Researcher: The target is a DUF4265 domain-containing protein from Cytophagales: MHKSRQESLSDSYTKVYFHFFNTVLDEDYTESLWAQVVNAEEGKYRLDNIPFFVKSYALADIVYAQLQNEELVVQGLVAESGNSTLQIIFFKEKLIHQVQNKLESMGCDWEGSHLPDYFSVNIPKQLVYKPIERYLQELEKQEVLSYREACLAHGSS

The starting nanobody is: EVQLVESGGGLVQPGGSLTLSCAASGFRFKVYNFAWYRQAPGKKRELVAGVFFDGTTSYMDSVKGRFTISRDNAKNSVYLQMNSLRAEDTAVYYCAALSVFEEEEEDMYWGQGTLVTVSS

The two are predicted to dock like this:
């Protein structure tokens, strides 16, 4: 019997964990994301969720993670995917689906969770960001939503 | 203009109760995390309780089970219900706010404080 079949890790998914500090609550918080196992012996995992709260990471980024207390804790970035991450909170809930549909028509992906007013957006690397930025800036000016560029890999053009 | 205005402080006997209120204006309340801090004379300011924009709460150990923080997005207000008060709860209580998108203490907004005195 052999160990090589157990080391073939490209077909599996696992959770990776980001620890970050919340200044207002003075507490450490954790966000978990699904990731595809790229190479478990080297600690390399490709993110398969759009980050909800963590900054500086995007969908399909390859991260380095180490096992700590039964959690694979992300230690840093190995390779940028080139995708960008936006994080959006809505003030006008009845417009959420319209904005989600518009972002999809522009080629973006989005993920929601238990927070009905809050979702994350993936901007694939091949898209031009400026039209998306102008759309969201206008909505922010109209007080429909607020957003941040949690991970901006796209250029300004 | 951004303002946080605390109210509800006062003199109370040990074992008594008070409700503190924090009225917020000048920003979009929904996108902020809020906290109550307190500072006793000669002591450092300490975090008492916090409430996230999603309603998740956190408490310092010494107030768990006695204090309850809450927020009312419709009234742009944050509350601290304080029960079973003790002499060591005597302090000036401050409301603080930080946008969910900001991370630096310099970006926090603070109220002026309300005095709570617990004595016989």
């Amino acid at each position: 019997m052999h160990k090589s079949r157990q080391e073939s890790l490209s077909d599996s998914y696992t959770k990776v964990y980001f620890h970050f500090f919340n200044t207002v609550l003075d507490e450490d918080y954790t966000e978990s994301l699904w990731a595809q196992v790229v190479n478990a012996e080297e600690g390399k995992y490709r993110l398969d969720n759009i980050p909800f709260f963590v900054k500086s990471y995007a969908l399909a980024d390859i991260v380095y993670a180490q096992l700590q207390n039964e959690e694979l804790v992300v230690q840093g970035l190995v390779a940028e995917s080139g995708n960008s991450t936006l994080q959006i909170i809505f003030f006008k809930e009845k417009l959420i689906h319209q904005v989600q549909n518009k972002l999809e028509s522009m080629g973006c992906d989005w993920e929601g969770s238990h927070l009905p007013d809050y979702f994350s957006v993936n901007i694939p690397k091949q898209l031009v960001y400026k039209p998306i930025e102008r759309y969201l800036q206008e909505l922010e000016k109209q007080e429909v939503l607020s957003y941040r560029e949690a991970c901006l890999a796209h250029g300004s053009s | 203009e951004v303002q946080l205005v605390e109210s509800g402080g006062g003199l109370v006997q040990p074992g008594g109760s008070l409700t503190l209120s924090c009225a917020a204006s000048g920003f979009r309340f929904k996108v902020y995390n809020f906290a109550w801090y307190r500072q006793a004379p000669g002591k450092k300011r300490e975090l008492v309780a916090g409430v996230f924009f999603d309603g998740t709460t956190s408490y310092m150990d010494s107030v768990k089970g006695r204090f309850t923080i809450s927020r009312d997005n419709a009234k742009n207000s944050v509350y601290l219900q304080m029960n079973s008060l003790r002499a060591e709860d005597t302090a000036v209580y401050y409301c603080a706010a930080l946008s969910v998108f900001e991370e630096e203490e310099e970006d926090m907004y603070w109220g002026q404080g309300t005095l709570v005195t617990v004595s016989s």

Modeller: All structures and outcomes here are computed predictions, untested by experiment.

Researcher: The first trial is F53W, numbering sequentially along each chain. Binder F53, in CDR2, rests against target F53, I89, L115 and Y118. Is the swap bad news for predicted binding?

Modeller: Yes, it ranks worse, so the start remains the current lead. No reliable pose emerges. The larger indole may not fit this hydrophobic patch.

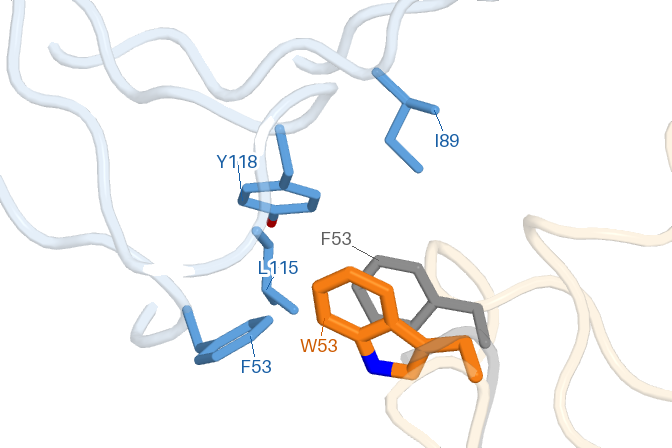
Binder F53W, old side chain gray and new orange, with target F53, I89, L115 and Y118 in blue. In every panel, a dashed line is a polar contact in that particular model; the text follows the consensus of the predictions, so the two can differ.

Researcher: F53L/L98P changes that same ring and CDR3's L98, which touches target V24. Does predicted affinity rise or fall?

Modeller: It falls, and the binder's placement is uncertain. Leucine may underfill the patch, or proline may distort CDR3; the trial cannot separate them.

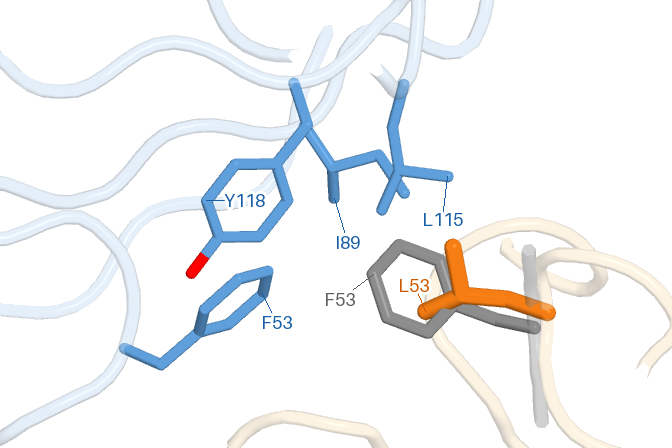
Binder F53L with target F53, I89, L115 and Y118.

Researcher: In R28N/F52I, CDR1's R28 touches target F91 and forms a salt bridge with E143, while binder F52 meets target N22, L25 and Y29. Beneficial, detrimental or neutral?

Modeller: Strongly beneficial in the prediction, and this becomes the current lead. N28 keeps target F91 without the salt bridge, and I52 lies against target V24 and L25. Binder S58 gains contact with L25 as framework L47 loses it. A compact branched residue may suit that loop better than a ring, though neither swap is isolated.

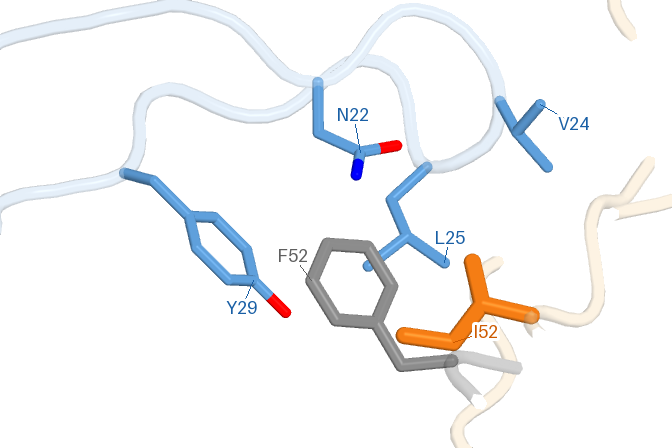
Binder F52I with target N22, V24, L25 and Y29.

Researcher: Next is F34V/F101S. Binder F34 grazes target V24. CDR3's F101 covers target Q87, I89, S146, Y147 and R148, with a backbone hydrogen bond to R148. The pair would impair recognition: true?

Modeller: True, predicted recognition suffers badly, with no dependable pose. Serine probably cannot replace the ring's broad packing across the strands, although F34V could also disturb the nanobody's core.

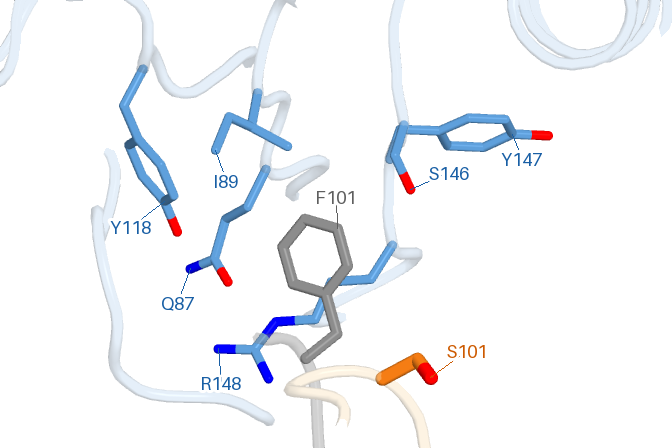
Binder F101S, laid onto the earlier pose, with target Q87, I89, Y118 and S146 to R148.

Researcher: I52Y/F101S replaces the same ring, along with the isoleucine against target V24 and L25. Is that bad news for binding?

Modeller: Yes, predicted binding is far worse, again without a settled pose. The shared swap casts suspicion on F101S, but tyrosine might also crowd the target loop.

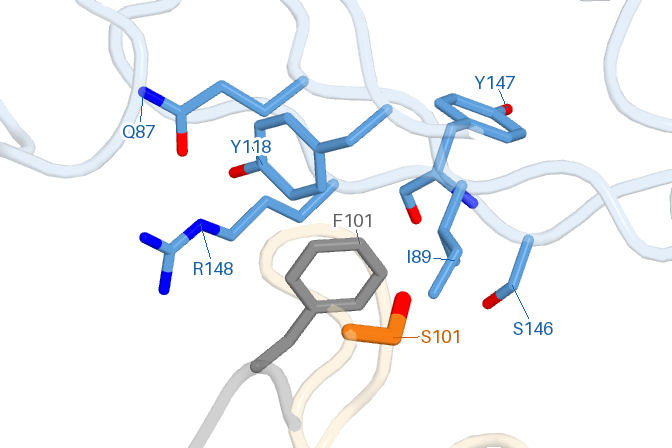
Binder F101S, overlaid on the earlier pose, with target Q87, I89, Y118 and S146 to R148.

Researcher: In F34M/G50I, both original binder residues skim target V24, and G50 also skims L25. Does the variant gain or lose affinity against the current lead?

Modeller: It loses a great deal of predicted affinity. I50 meets target L25, M34 has no stable contact, and the pose moves. Binder N33 slides from target V24 to L25, while binder V31 and L47 release target F91 and D26. New contacts with target F90 and Y118 apparently fail to compensate. Bulk at position 50 may displace the binder.

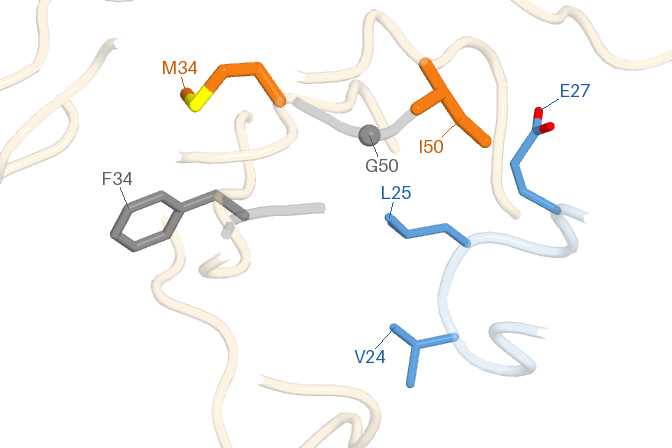
Binder F34M/G50I with target V24, L25 and E27.

Researcher: G50W/V51G changes that glycine and its neighbour, which only brushes target V24. Which label fits: beneficial, detrimental or neutral?

Modeller: Heavily detrimental in the prediction, with no clear placement. Tryptophan may leave too little room for the target loop, and losing valine may loosen the binder's strand.

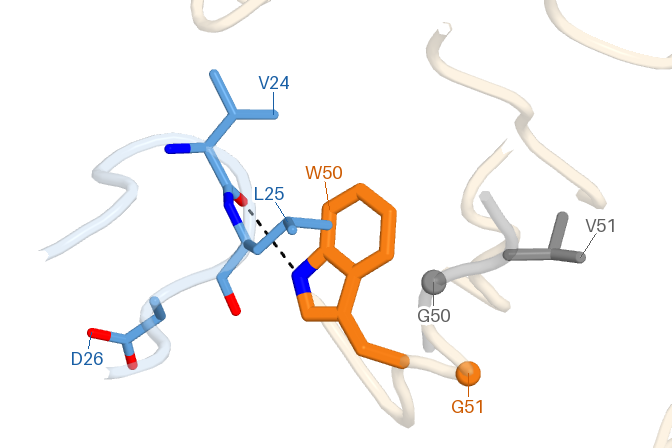
Binder G50W/V51G with target V24, L25 and D26.

Researcher: Binder S58 touches target L25 and hydrogen-bonds to its backbone. Is it true that S58L would impair recognition?

Modeller: True, this swap alone makes predicted recognition far worse and leaves the pose unresolved. Leucine's side chain cannot hydrogen-bond and needs more space, so serine's hydroxyl, its small size, or both probably matter.

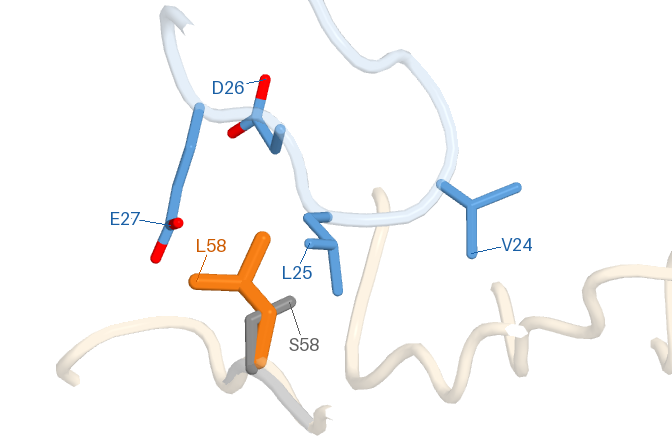
Binder S58L, laid onto the earlier pose, with target V24 to E27.

Researcher: Now K30W/G50I. In the current lead, K30 lightly touches target F91, as G50 does target V24 and L25. Is this bad news for binding?

Modeller: Yes, modelled binding is much worse. W30 reaches target P116, I50 meets target L25, and the binder shifts. It gains hydrogen bonds to the target backbone at F90 and V24, but binder N28 and V31 lose target F91. Both G50I variants move the pose, which suggests crowding at position 50 without clearing K30W.

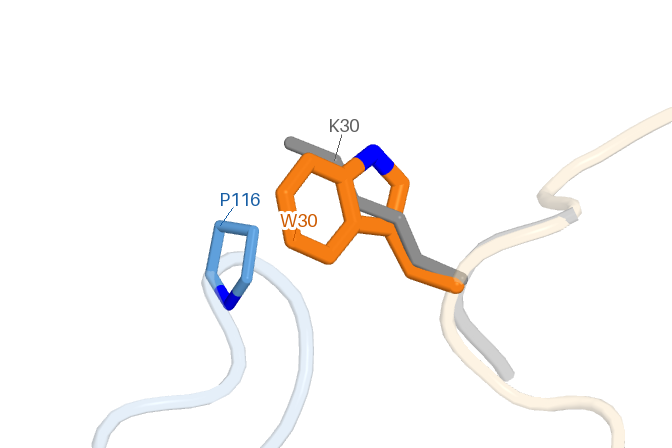
Binder K30W with target P116, the old binder laid onto the new pose.

Researcher: Binder N28 leans on target F91. Does N28V gain or lose affinity?

Modeller: Neither; predicted affinity is about the same, and N28 stays. Valine also contacts F91, so this position seems to accept either a polar or a nonpolar residue of modest size.

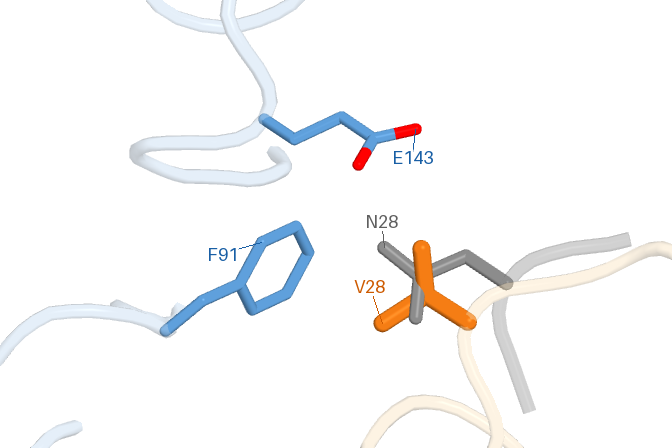
Binder N28V with target F91 and E143.

Researcher: For T57R/V100I, binder T57 grazes target L25 and binder V100 has no persistent contact. Beneficial, detrimental or neutral?

Modeller: Beneficial, as predicted binding improves, and both swaps enter the current lead. R57 still only grazes L25, whereas I100 reaches target I89. The added hydrophobic packing is a plausible reason, though an arginine contribution cannot be excluded.

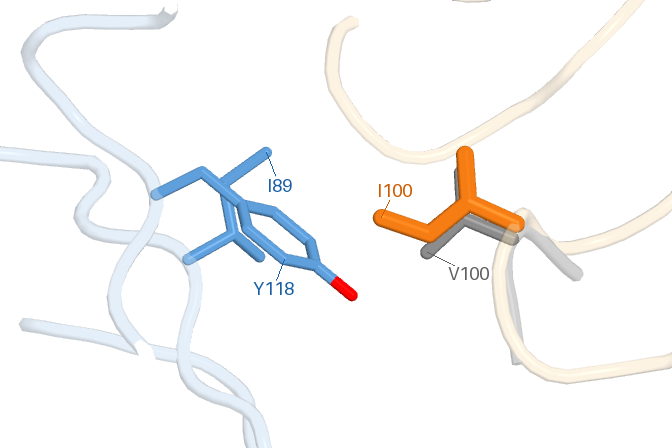
Binder V100I with target I89 and Y118.

Researcher: I100F replaces the isoleucine now touching target I89. It would impair recognition: true?

Modeller: True, predicted recognition is worse. Phenylalanine keeps target I89 and adds Y118, so the contacts alone do not explain the decline.

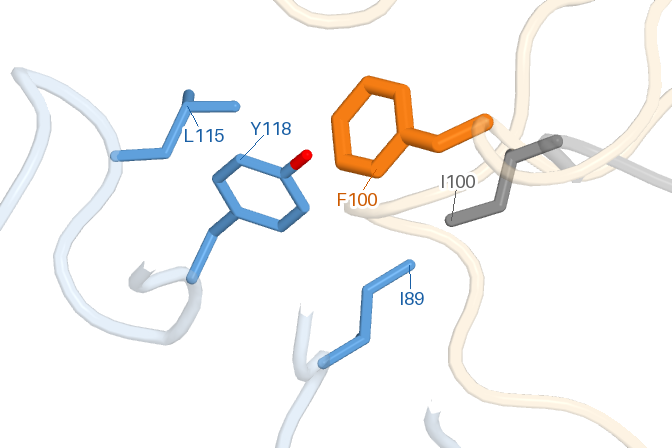
Binder I100F with target I89, L115 and Y118.

Researcher: S58Y/F101Q changes the serine bonded to target L25 and the ring spanning the target strands, now including Y118. Is it bad news for binding?

Modeller: Yes, the prediction is far worse. Y58 touches target L25 and D26 but loses the hydrogen bond. Q101 retains target I89, Y118 and R148 and bonds to Q87's backbone, yet gives up S146 and Y147. CDR1 contacts also rearrange, with binder K30 trading its bond to target F90 for a salt bridge with E93. Either the missing serine bond or the reduced strand coverage could be responsible.

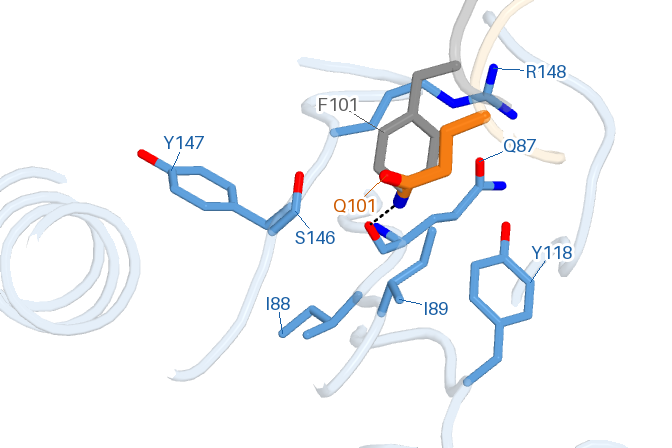
Binder F101Q with target Q87 to I89, Y118 and S146 to R148.

Researcher: In T56Y/I100M, binder T56 sits against target L25, and binder I100 against target I89. Is affinity gained or lost?

Modeller: Predicted affinity drops. Y56 keeps L25 and adds a hydrogen bond to target E27, M100 exchanges target I89 for Y118, and binder I52 loses target V24. The lost packing may outweigh the new bond, but neither swap can be blamed alone.

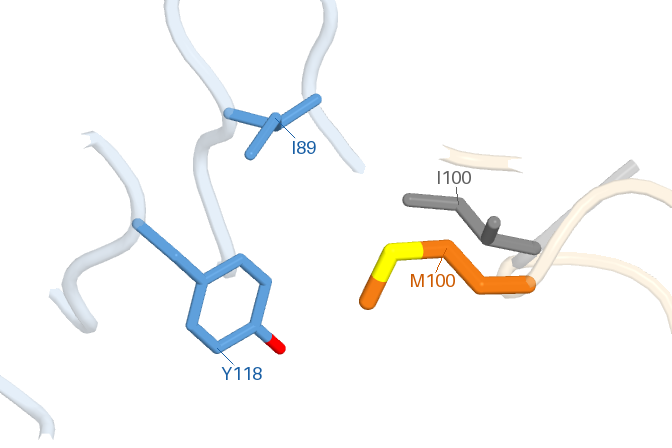
Binder I100M with target I89 and Y118.

Researcher: CDR1's V31 contacts target I89 and F91. Choose a label for V31G: beneficial, detrimental or neutral.

Modeller: Beneficial by a large predicted margin, making this the current lead. G31 hardly reaches either residue, but binder K30 gains a salt bridge with target E93. Target Y29 also gains packing from binder I52 and a hydrogen bond from binder D54. Removing the side chain, or freeing the backbone, may let CDR1 and CDR2 settle more favorably.

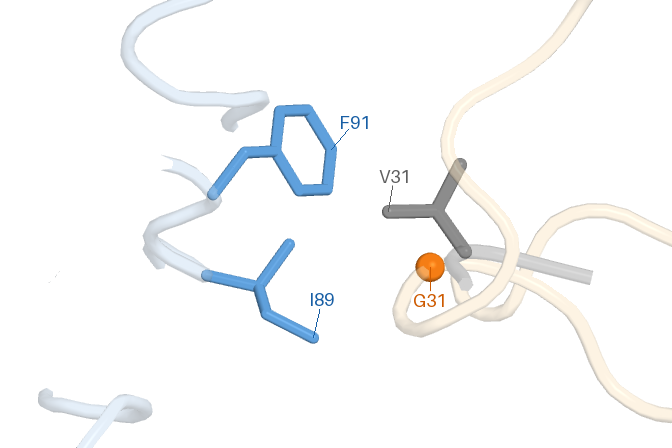
Binder V31G with target I89 and F91.

Researcher: Which design ranks best overall?

Modeller: The one carrying R28N/V31G/F52I/T57R/V100I, which ranks far above the start and has a confidently predicted interface: EVQLVESGGGLVQPGGSLTLSCAASGFNFKGYNFAWYRQAPGKKRELVAGVIFDGTRSYMDSVKGRFTISRDNAKNSVYLQMNSLRAEDTAVYYCAALSIFEEEEEDMYWGQGTLVTVSS

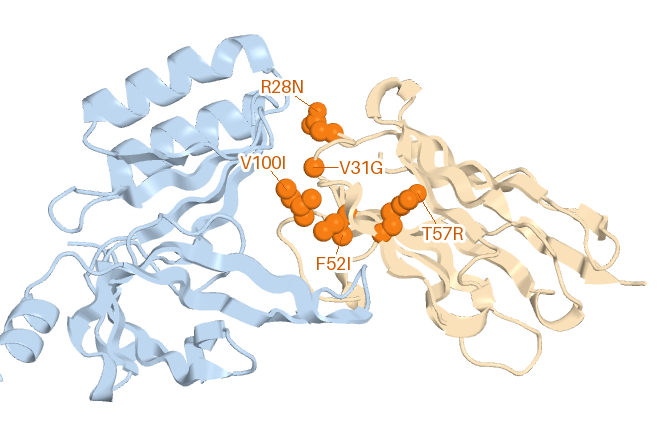
The final complex, target pale blue and binder pale orange, with side chains that differ from the start as orange spheres.

Researcher: What does this target want from a binder?

Modeller: The predictions favor well-fitted hydrophobic side chains on the surface around target I89 and Y118. Binder F101 spans the strands, binder F53 covers target F53, L115 and Y118, and isoleucine suits binder position 100. Larger is not automatically better, since F53W and I100F each rank lower.

Around target V24 and L25, they favor compact binder residues: G50 leaving room, I52 packing, and S58 bonding to the backbone, supported by N33, T56 and L98. In CDR1 they favor glycine at 31 and accept asparagine or valine at 28.

Polar contacts complete the modelled interface. Binder K30 pairs with target E93 and D117, binder E103 with target K55 and R148, and binder D54 bonds to target Y29.

The predictions argue against bulky residues at binder positions 50 and 58 and polar replacements for F101, although the evidence at 50 and 101 comes entirely from paired swaps.